# Side-chain changes in an antibody Fv against a DUF4242 domain-containing protein

The starting design is an antibody Fv modelled against a mostly helical surface of a DUF4242 domain-containing protein from a Chloroflexota bacterium.

Target: MNYYLAEMKLRVDAGSDLSWIRQVLDAACRRVDGASPGLKILSAVHIPDDGRLSCIVTAAGREDVQRLFDIALLPSARVLEVVDV

Starting design: VH: DVQLQESGPSLVKPSQTLSLTCSVTGDSVTSDSWSWIRKFPGNRLEYMGYVSYKGNAYYNPSLKSRISITRDTSKNQYYLDLNSVTTEDTATYYCANEHLDYWGQGTLVTVSA VL: DIVLTQSPATLSVTPGNSVSLSCRASQSVVYKLHWYQQKSHESPRLLIKAANKRESGIPSRFSGSGSGTDFTLSINSVETEDFGMYFCQQQLELPLTFGGGTKLEIK

Predicted starting complex, target first:
Amino acid sequence: MNYYLAEMKLRVDAGSDLSWIRQVLDAACRRVDGASPGLKILSAVHIPDDGRLSCIVTAAGREDVQRLFDIALLPSARVLEVVDV
Amino acid sequence: DVQLQESGPSLVKPSQTLSLTCSVTGDSVTSDSWSWIRKFPGNRLEYMGYVSYKGNAYYNPSLKSRISITRDTSKNQYYLDLNSVTTEDTATYYCANEHLDYWGQGTLVTVSA
Amino acid sequence: DIVLTQSPATLSVTPGNSVSLSCRASQSVVYKLHWYQQKSHESPRLLIKAANKRESGIPSRFSGSGSGTDFTLSINSVETEDFGMYFCQQQLELPLTFGGGTKLEIK
């Protein structure tokens, strides 16, 4: 299993409830984990000042992480392999 | 320009295995996950399952003991096997990609004695 | 399984008039609700994805709205080519599920 940082532009209305982001990510995670076991979202944060979503994901490969966001119908993400320090 | 084409028998006897092939052109079968869907008389649609881009399968629990979905990457095809069919399995069978935005033309399979 | 209930089952309309088709989910599907058209002897055609995103090549008279559990497909100024079956479909959770359909027919 490898660690990935995924970042994307995701604008939301100021003060809006963001729980839908986690709902959609968790559902997509269950689908990708079934297709390629081992995918897990370790953290997900929205950065309001940047209008960006940032996630740390463990997965078998980069393509699994790209599939996560594709299945979620979220904007395309920049996906980088990272190491835990 | 992905194209999907179902093929297989149009008539199957009860208790036999229904076997269908989906030929994929315009994309590699390894670049997506691929689904089977069926439409019963009376317009009810049922999602049957998929084979993933890694070759793993998902089956609708309603069919789990009877269904197998596999692929052959060298032929760029994937397959449906449905065991122990009854007349209630009479339907039009469709292949489709993961997002269900590309569908085959559909093939009617009748299960009759 | 997430059950999708479409209403009405049949909708009769004179060409040129506007209609709305309803889809209600048994639990929230967020925005992961899609609309398909199926004419006789054809495969399903994706019209609207993610509740309100019209697919390329789909006429602007089609639009989708809603989120969560209540969704609407609207057709402004129905044309004769629009008659047929309409299905909603959720892609949030497996198994993927379809509504029972609405038949749009000429009045």
């Amino acid at each position: 299993m490898n660690y990935y940082l995924a970042e994307m532009k995701l604008r939301v209305d100021a003060g809006s409830d963001l729980s839908w982001i986690r709902q959609v990510l968790d559902a997509a995670c269950r689908r990708v984990d079934g297709a390629s076991p081992g995918l897990k979202i370790l953290s997900a944060v929205h950065i309001p000042d940047d209008g960006r979503l940032s996630c740390i994901v463990t997965a078998a490969g980069r393509e699994d992480v790209q599939r996560l966001f594709d299945i979620a119908l979220l904007p395309s993400a920049r996906v980088l392999e990272v190491v835990d320090v | 320009d992905v194209q999907l084409q179902e093929s297989g028998p149009s008539l199957v006897k009860p208790s036999q295995t229904l076997s269908l092939t989906c030929s994929v052109t315009g994309d590699s079968v390894t670049s997506d996950s691929w689904s089977w869907i069926r439409k019963f008389p009376g317009n009810r649609l049922e999602y049957m399952g998929y084979v993933s881009y890694k070759g793993n399968a998902y089956y609708n629990p309603s069919l789990k003991s009877r269904i197998s979905i596999t692929r052959d990457t060298s032929k760029n095809q994937y397959y449906l096997d449905l065991n122990s069919v009854t007349t209630e399995d009479t339907a039009t069978y469709y292949c489709a990609n993961e997002h269900l935005d590309y569908w085959g033309q559909g093939t009617l399979v009748t299960v009759s004695a | 399984d997430i059950v999708l209930t479409q209403s009405p089952a049949t909708l009769s309309v004179t060409p040129g008039n506007s209609v709305s088709l309803s889809c209600r989910a048994s639990q929230s599907v967020v925005y992961k609700l899609h609309w398909y058209q199926q004419k006789s002897h054809e495969s399903p055609r994706l019209l609207i994805k993610a509740a309100n995103k019209r697919e390329s090549g789909i006429p602007s008279r089609f639009s989708g709205s809603g989120s969560g559990t209540d969704f609407t497909l609207s057709i402004n100024s129905v044309e004769t080519e629009d008659f047929g079956m309409y299905f909603c479909q959720q892609q949030l959770e497996l198994p993927l599920t379809f509504g029972g359909g609405t038949k749009l027919e000429i009045k």

Numbering is sequential along each chain rather than by an antibody scheme. Binder residues are marked VH or VL, and unmarked residues belong to the target. VH covers Ala35, Ser36 and the charged helix bearing Glu63, Asp64, Arg67 and Asp70. VL lies over the largely hydrophobic patch of Trp20, Val24, Ala27, Ala72 and Leu73, and reaches Arg30 and Arg31.

All structures and outcomes here are unverified computational predictions, not measurements. Each variant is built on and compared with the template, the best design so far.

## Variant 1

Next to the template, the variant with VH Ser31Arg, VL Glu93Ser and VL Leu94Tyr is predicted to bind far worse. In the template, the VH Ser31 backbone hydrogen-bonds to Arg67, VL Glu93 forms a salt bridge with Arg30, and VL Leu94 rests against Arg31. The variant cannot be placed reliably. Losing the acid may contribute, but no change is isolated.

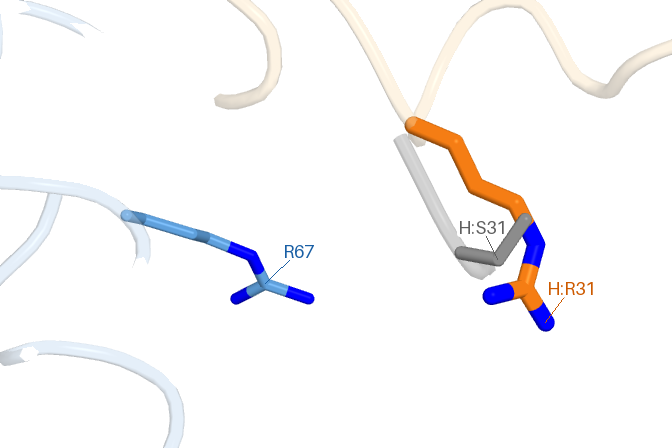
VH Ser31Arg beside Arg67, with the old side chain in gray, the new one in orange and the target in blue. Each close-up shows one of several predicted models, with close polar atoms joined by dashes; some don't hold up in repeat predictions, and the text doesn't count them.

## Variant 2

With VH Asp32Ala, VH Ser52Asp and VH Lys54Thr applied, predicted binding is greatly reduced. The original residues pair with Arg67, the Ala35 backbone and Glu63, respectively. The new geometry is uncertain, but removing the salt-bridging charges while adding an acid near a backbone carbonyl is plausibly costly.

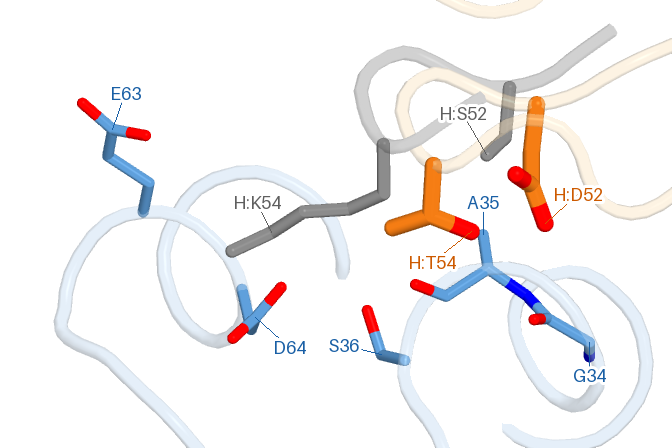
VH Lys54Thr and VH Ser52Asp near Ala35, Ser36, Glu63 and Asp64.

## Variant 3

In silico, VH Tyr50Trp, VH Asn56Arg and VL Leu92Ile together should lower affinity. In the template, VH Tyr50 grazes Arg31, Gly34 and Ala35, VH Asn56 hydrogen-bonds to the Ala35 backbone, and VL Leu92 contacts Ala27. The larger VH side chains may fit poorly, though no dependable structure shows this.

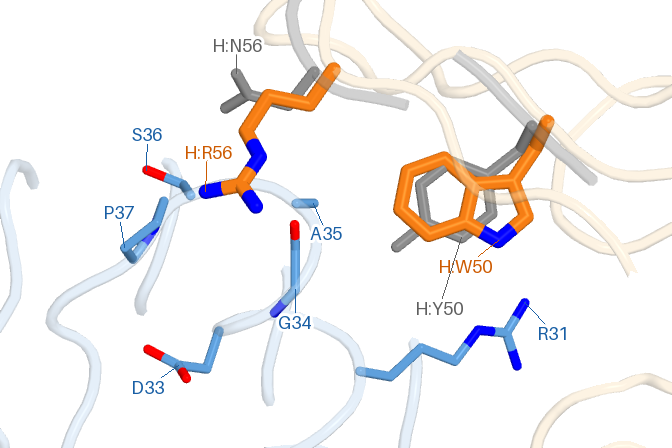
VH Asn56Arg and VH Tyr50Trp near Arg31, Gly34 and Ala35.

## Variant 4

VH His99Tyr, placed in the template, shifts predicted binding sharply downward. The CDR-H3 histidine lies against Asp70 and hydrogen-bonds to it, whereas the variant finds no convincing placement. Tyrosine can also donate a hydrogen bond, but its longer reach may not suit this spacing.

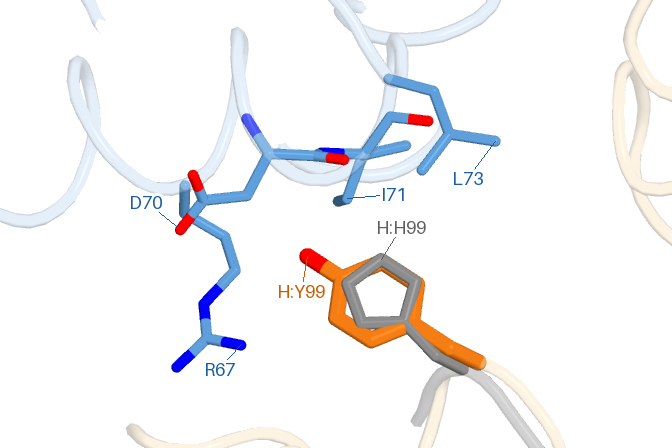
VH His99Tyr beside Arg67, Asp70 and Ile71.

## Variant 5

The variant with VH Tyr50Leu, VH Tyr53Trp and VL Glu93Lys is expected to bind far worse than the template. VH Tyr50 is peripheral, but VH Tyr53 lies along Glu63 and Arg67 and hydrogen-bonds to Asp64. Tryptophan lacks that hydroxyl, and the lysine would turn attraction to Arg30 into repulsion. With the new contacts unresolved, either explanation is possible.

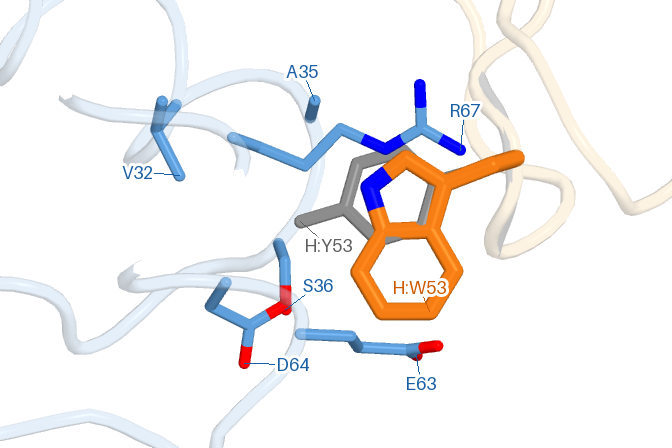
VH Tyr53Trp laid onto the template's pose, near Glu63, Asp64 and Arg67.

## Variant 6

With VL Leu92Ile alone, modelled binding is much weaker. The leucine sits against Ala27, and the isoleucine variant has no well-defined bound arrangement. The two are equally large and both hydrophobic, so branching close to the backbone is the likely problem. This change may also have contributed in variant 3.

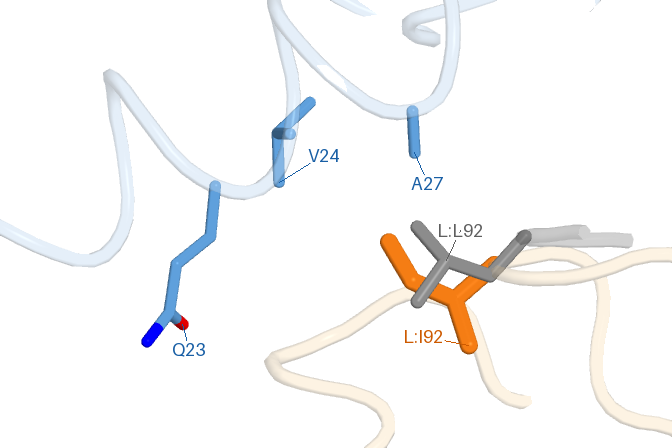
VL Leu92Ile facing Gln23, Val24 and Ala27.

## Variant 7

In silico, VH Ser31Arg, VH Lys54Arg and VL Leu96Val should leave affinity about the same. VH Arg31 keeps the backbone hydrogen bond to Arg67, which needs no particular side chain. VH Arg54 trades the salt bridge with Glu63 for one with Asp64 and adds a hydrogen bond to Ser36. VL Val96 loses a marginal contact with Arg31.

Tolerance of VH Ser31Arg here points toward the VL changes as the difficulty in variant 1. The starting design remains the template.

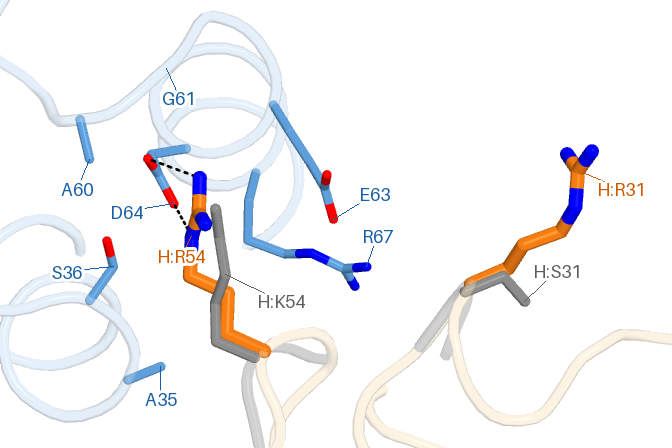
VH Lys54Arg and VH Ser31Arg near Ser36, Glu63, Asp64 and Arg67.

## Variant 8

VL Lys32Phe, introduced into the template, shifts predicted binding favorably. The CDR-L1 lysine hydrogen-bonds to the Ile71 backbone and contacts Ala72 and Leu73, but holds its positive charge close to Arg31. Phenylalanine gives up the hydrogen bond, keeps the packing and reaches Val24. Removing a repelled charge from a hydrophobic patch probably outweighs the lost bond. This variant becomes the template.

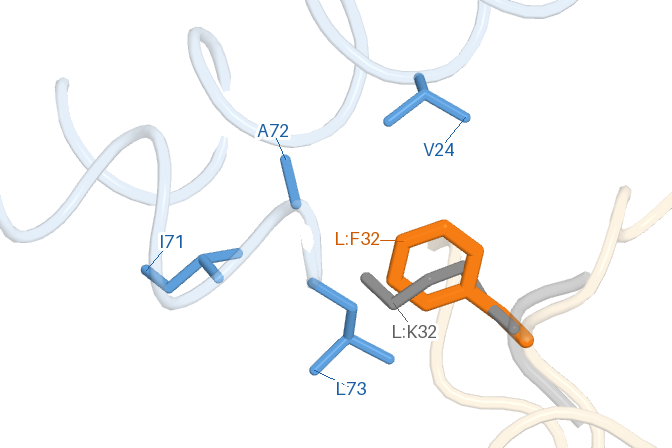
VL Lys32Phe among Val24, Ile71, Ala72 and Leu73.

## Variant 9

Next to the template, the variant with VH Ser31Gly, VH Glu98Ile and VL Lys49Gly is predicted to bind far worse. VH Ser31 engages Arg67 through its backbone, and the framework residue VL Lys49 only brushes Leu73. VH Glu98, although near Asp70, forms a salt bridge with Arg67 and contacts Ile71. Its loss is a reasonable suspect, but no trustworthy structure emerges.

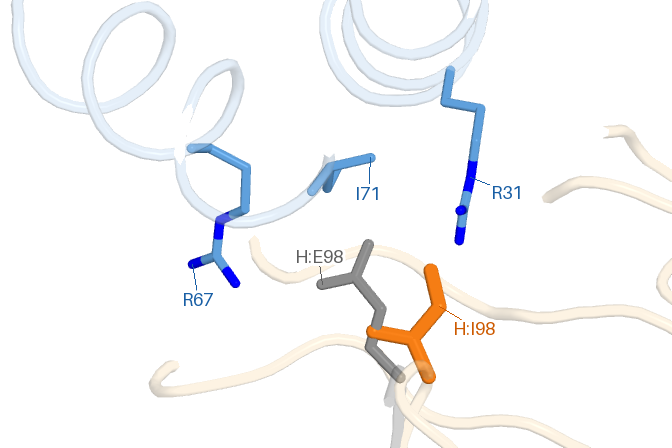
VH Glu98Ile laid onto the template's pose, near target Arg31, Arg67 and Ile71.

## Variant 10

With VL Glu93Trp applied, binding is expected to be reduced. The salt bridge with Arg30 gives way to packing on Gln23 and Ala27. Elsewhere, VH Glu98 gains a salt bridge with Arg31 and VL Leu92 reaches Val24, while VL Val30 leaves Gln23 and VL Tyr31 leaves Val24. The new contacts apparently do not repay the lost charge pair and disturbed CDR-L1 packing.

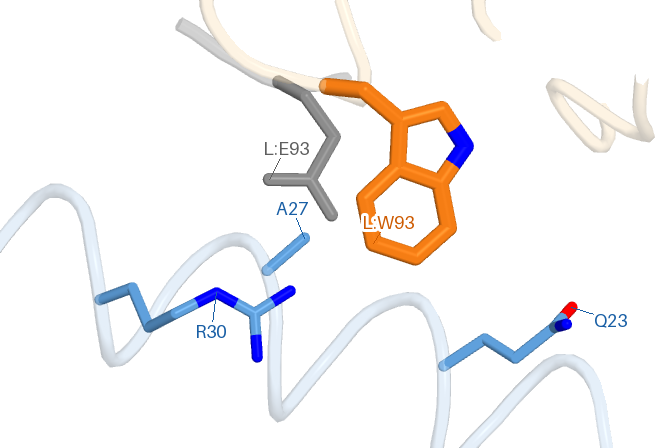
VL Glu93Trp beside Gln23, Ala27 and Arg30.

## Variant 11

In silico, VH Lys54His, VH His99Ile and VL Tyr31Trp should lower affinity greatly. In this template VH Lys54 pairs with Glu63 and Asp64, and VH His99 bonds to Asp70. VL Tyr31 covers Trp20, Val24 and Leu73 while hydrogen-bonding to the Ala72 backbone. Each change threatens a polar contact, and the variant's position is too uncertain to separate them.

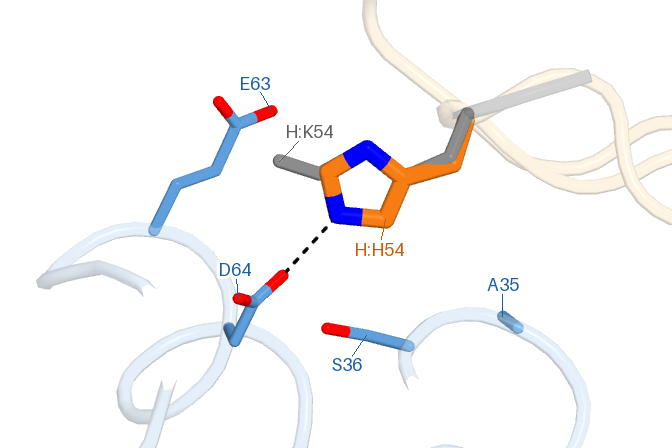
VH Lys54His near Ser36, Glu63 and Asp64.

## Variant 12

VL Ser28Gly, VL Phe32Gln and VL Leu92Gln together move predicted binding in a favorable direction. VL Gly28 drops a faint contact with Gln23. VL Gln32 loses Val24 but stays on Leu73 and hydrogen-bonds to the Ala72 backbone. VL Gln92 exchanges packing on Ala27 for a bond to the Gln23 backbone, and the unchanged VL Gln91 gains one to the Ile71 backbone.

These bonds may explain the gain, and VL position 32 evidently need not be aromatic. All three changes enter the template.

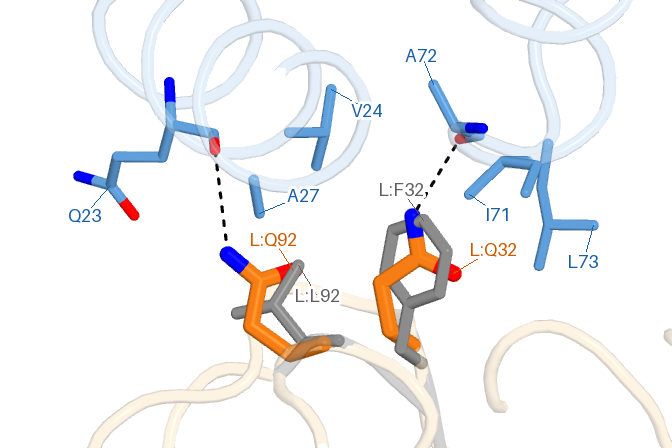
VL Phe32Gln and VL Leu92Gln near Gln23, Ala27, Ala72 and Leu73.

## Variant 13

Next to the template, the variant with VH Val29Ile, VL Gln32Met and VL Gln92Leu is predicted to bind better. VL Met32 lies on Ala72 and Leu73, and the restored VL Leu92 on Val24 and Ala27. The glutamines' backbone bonds disappear, as does that from VL Gln91 to Ile71, while VH Tyr50 settles against Ala35.

Nonpolar packing may suit this patch better, although an indirect effect of VH position 29, which has no stable target contact before or after, cannot be excluded. This variant becomes the template.

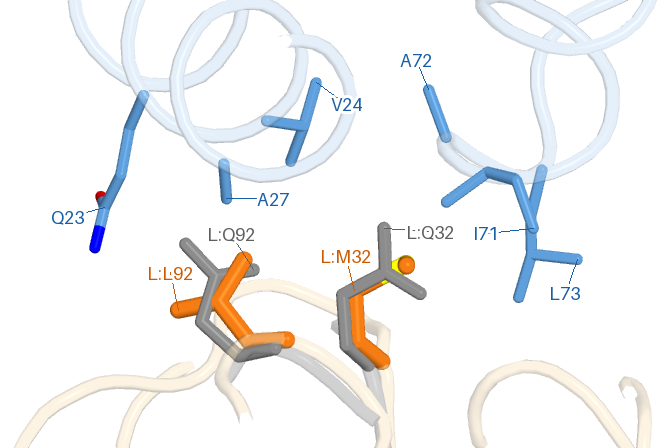
VL Gln32Met and VL Gln92Leu near Val24, Ala27, Ala72 and Leu73.

## Variant 14

With VH Ser52Ala, VH Tyr53Phe and VH Glu98Asp applied, computed binding is greatly reduced. VH Ala52 loses its hold on Ala35. VH Phe53 stays on Glu63 and Arg67 but loses Ala35, Ser36 and the hydrogen bond to Asp64. VH Tyr50 and VH Asn56 also lose their links to Ala35.

VH Asp98 leaves Ile71, keeps Arg67 and adds a salt bridge with Arg31, while VH Lys54 pairs with Asp64. The extra charge pairs seem unable to replace the CDR-H2 network that the hydroxyls support.

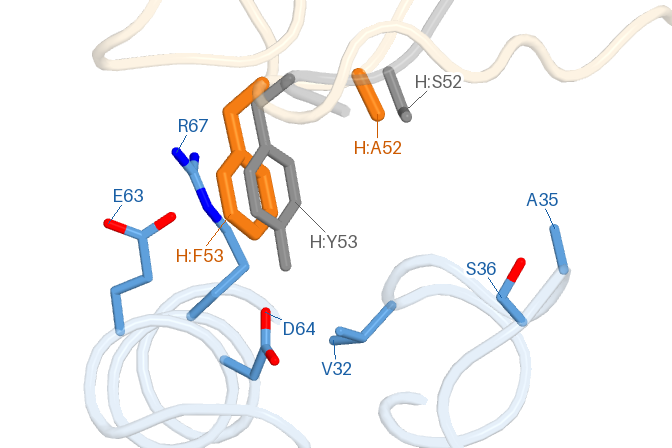
VH Tyr53Phe and VH Ser52Ala near Ala35, Ser36, Asp64 and Arg67.

## Variant 15

In silico, VH Ser31Asn, VH Tyr53His and VL Glu93Ile should lower affinity sharply. VH Asn31 preserves the backbone bond to Arg67. The smaller VH His53 touches and hydrogen-bonds to Arg67 but abandons Ala35, Ser36, Glu63 and Asp64. VL Ile93 offers nothing in place of the Arg30 salt bridge. These losses probably dominate.

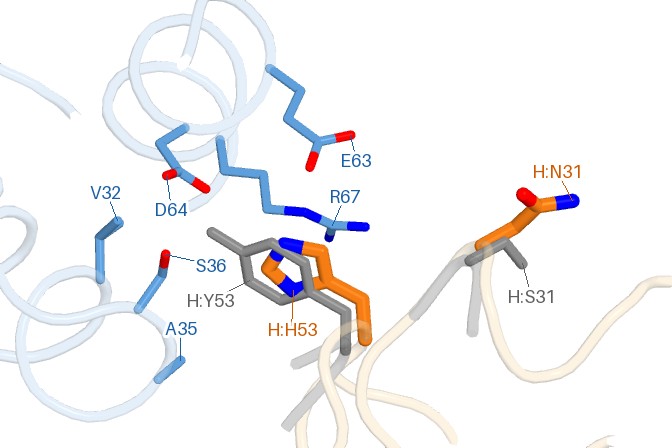
VH Tyr53His and VH Ser31Asn near Glu63, Asp64 and Arg67.

## Variant 16

VL Tyr31Phe, placed in the template, shifts predicted binding unfavorably. The ring stays on Trp20 and Leu73 but loses Val24 and the hydrogen bond to the Ala72 backbone. New contacts, from VL Met32 to Val24 and from VH Tyr50 to the Arg31 backbone, do not compensate. The hydroxyl likely both bonds to the target and positions the ring.

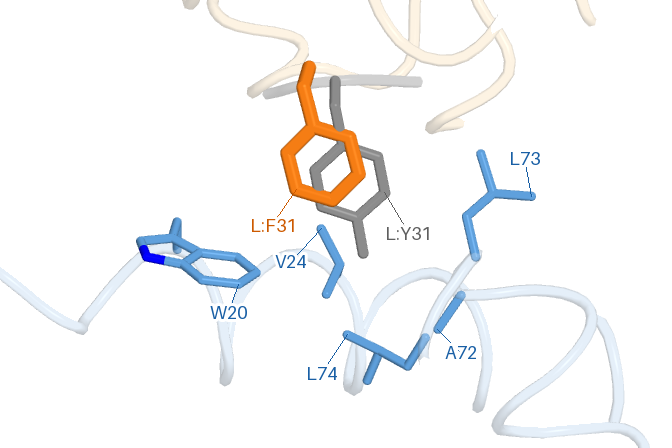
VL Tyr31Phe among Trp20, Val24, Ala72 and Leu73.

## Variant 17

The variant with VL Gly28His, VL Leu92Val and VL Glu93Tyr is expected to bind far worse than the template. VL Gly28 only skims Gln23, whereas VL Leu92 covers Val24 and Ala27 and VL Glu93 pairs with Arg30. The new contacts cannot be assigned, but valine repeats the branching of variant 6 and tyrosine the charge loss of variant 10.

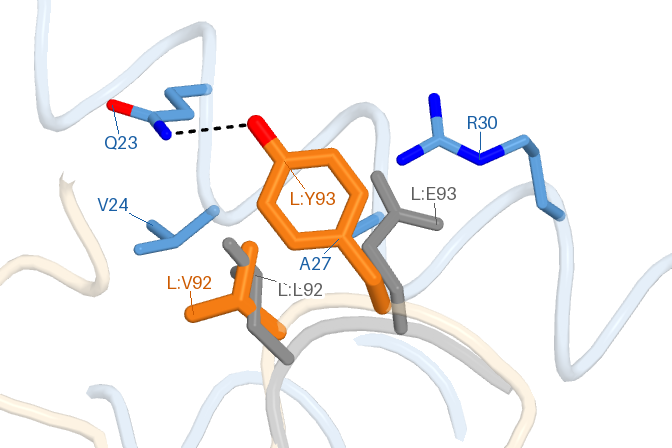
VL Leu92Val and VL Glu93Tyr near Val24, Ala27 and Arg30.

## Variant 18

With VH Tyr53Ser, VH Glu98Met and VL Tyr31Gly applied, predicted binding is greatly reduced. The changes remove the ring over Glu63 and Arg67, an acid paired with Arg67, and the ring over Trp20 and Leu73. No credible complex results, plausibly because both chains lose anchors at once.

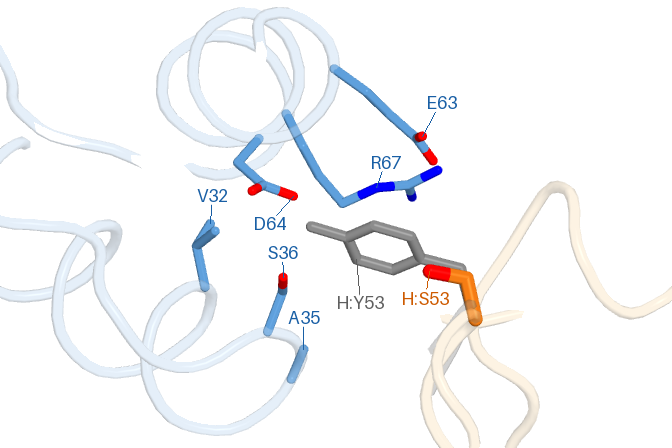
VH Tyr53Ser laid onto the template's pose, near Glu63, Asp64 and Arg67.

## The final design and what the target favors

Variant 13 is the best overall, differing from the start by VH Val29Ile, VL Ser28Gly and VL Lys32Met. It is predicted to bind far better than the starting design, with moderate confidence in its interface.

Final design: VH: DVQLQESGPSLVKPSQTLSLTCSVTGDSITSDSWSWIRKFPGNRLEYMGYVSYKGNAYYNPSLKSRISITRDTSKNQYYLDLNSVTTEDTATYYCANEHLDYWGQGTLVTVSA VL: DIVLTQSPATLSVTPGNSVSLSCRASQGVVYMLHWYQQKSHESPRLLIKAANKRESGIPSRFSGSGSGTDFTLSINSVETEDFGMYFCQQQLELPLTFGGGTKLEIK

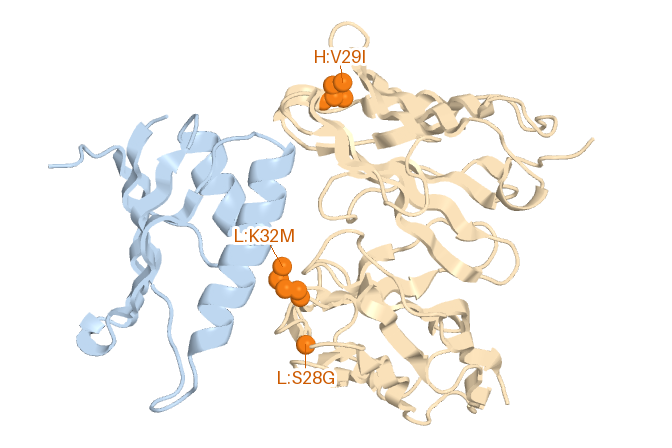
The final complex, with the target in pale blue, the binder in pale orange and side chains that differ from the start as orange spheres.

On the VL side, the predictions favor an uncharged residue at position 32, against Ala72 and Leu73. They also favor tyrosine at 31, for its ring and hydroxyl, and glutamate at 93, opposite Arg30. At 92, leucine fits over Val24 and Ala27, and glutamine is also accommodated.

On the VH side, they favor histidine at 99 against Asp70. Evidence from combined changes supports acids at 32 and 98 around Arg67, and Ser52, Tyr53 and Asn56 bonding to Ala35 and Asp64. VH position 31 binds through its backbone and appears more permissive, while VH position 54 seems to accept lysine or arginine.

The predictions argue against a positive charge at VL 32 near Arg31, beta-branched residues at VL 92, removal of the interface hydroxyls, and trading a matched salt bridge or hydrogen bond for bulk.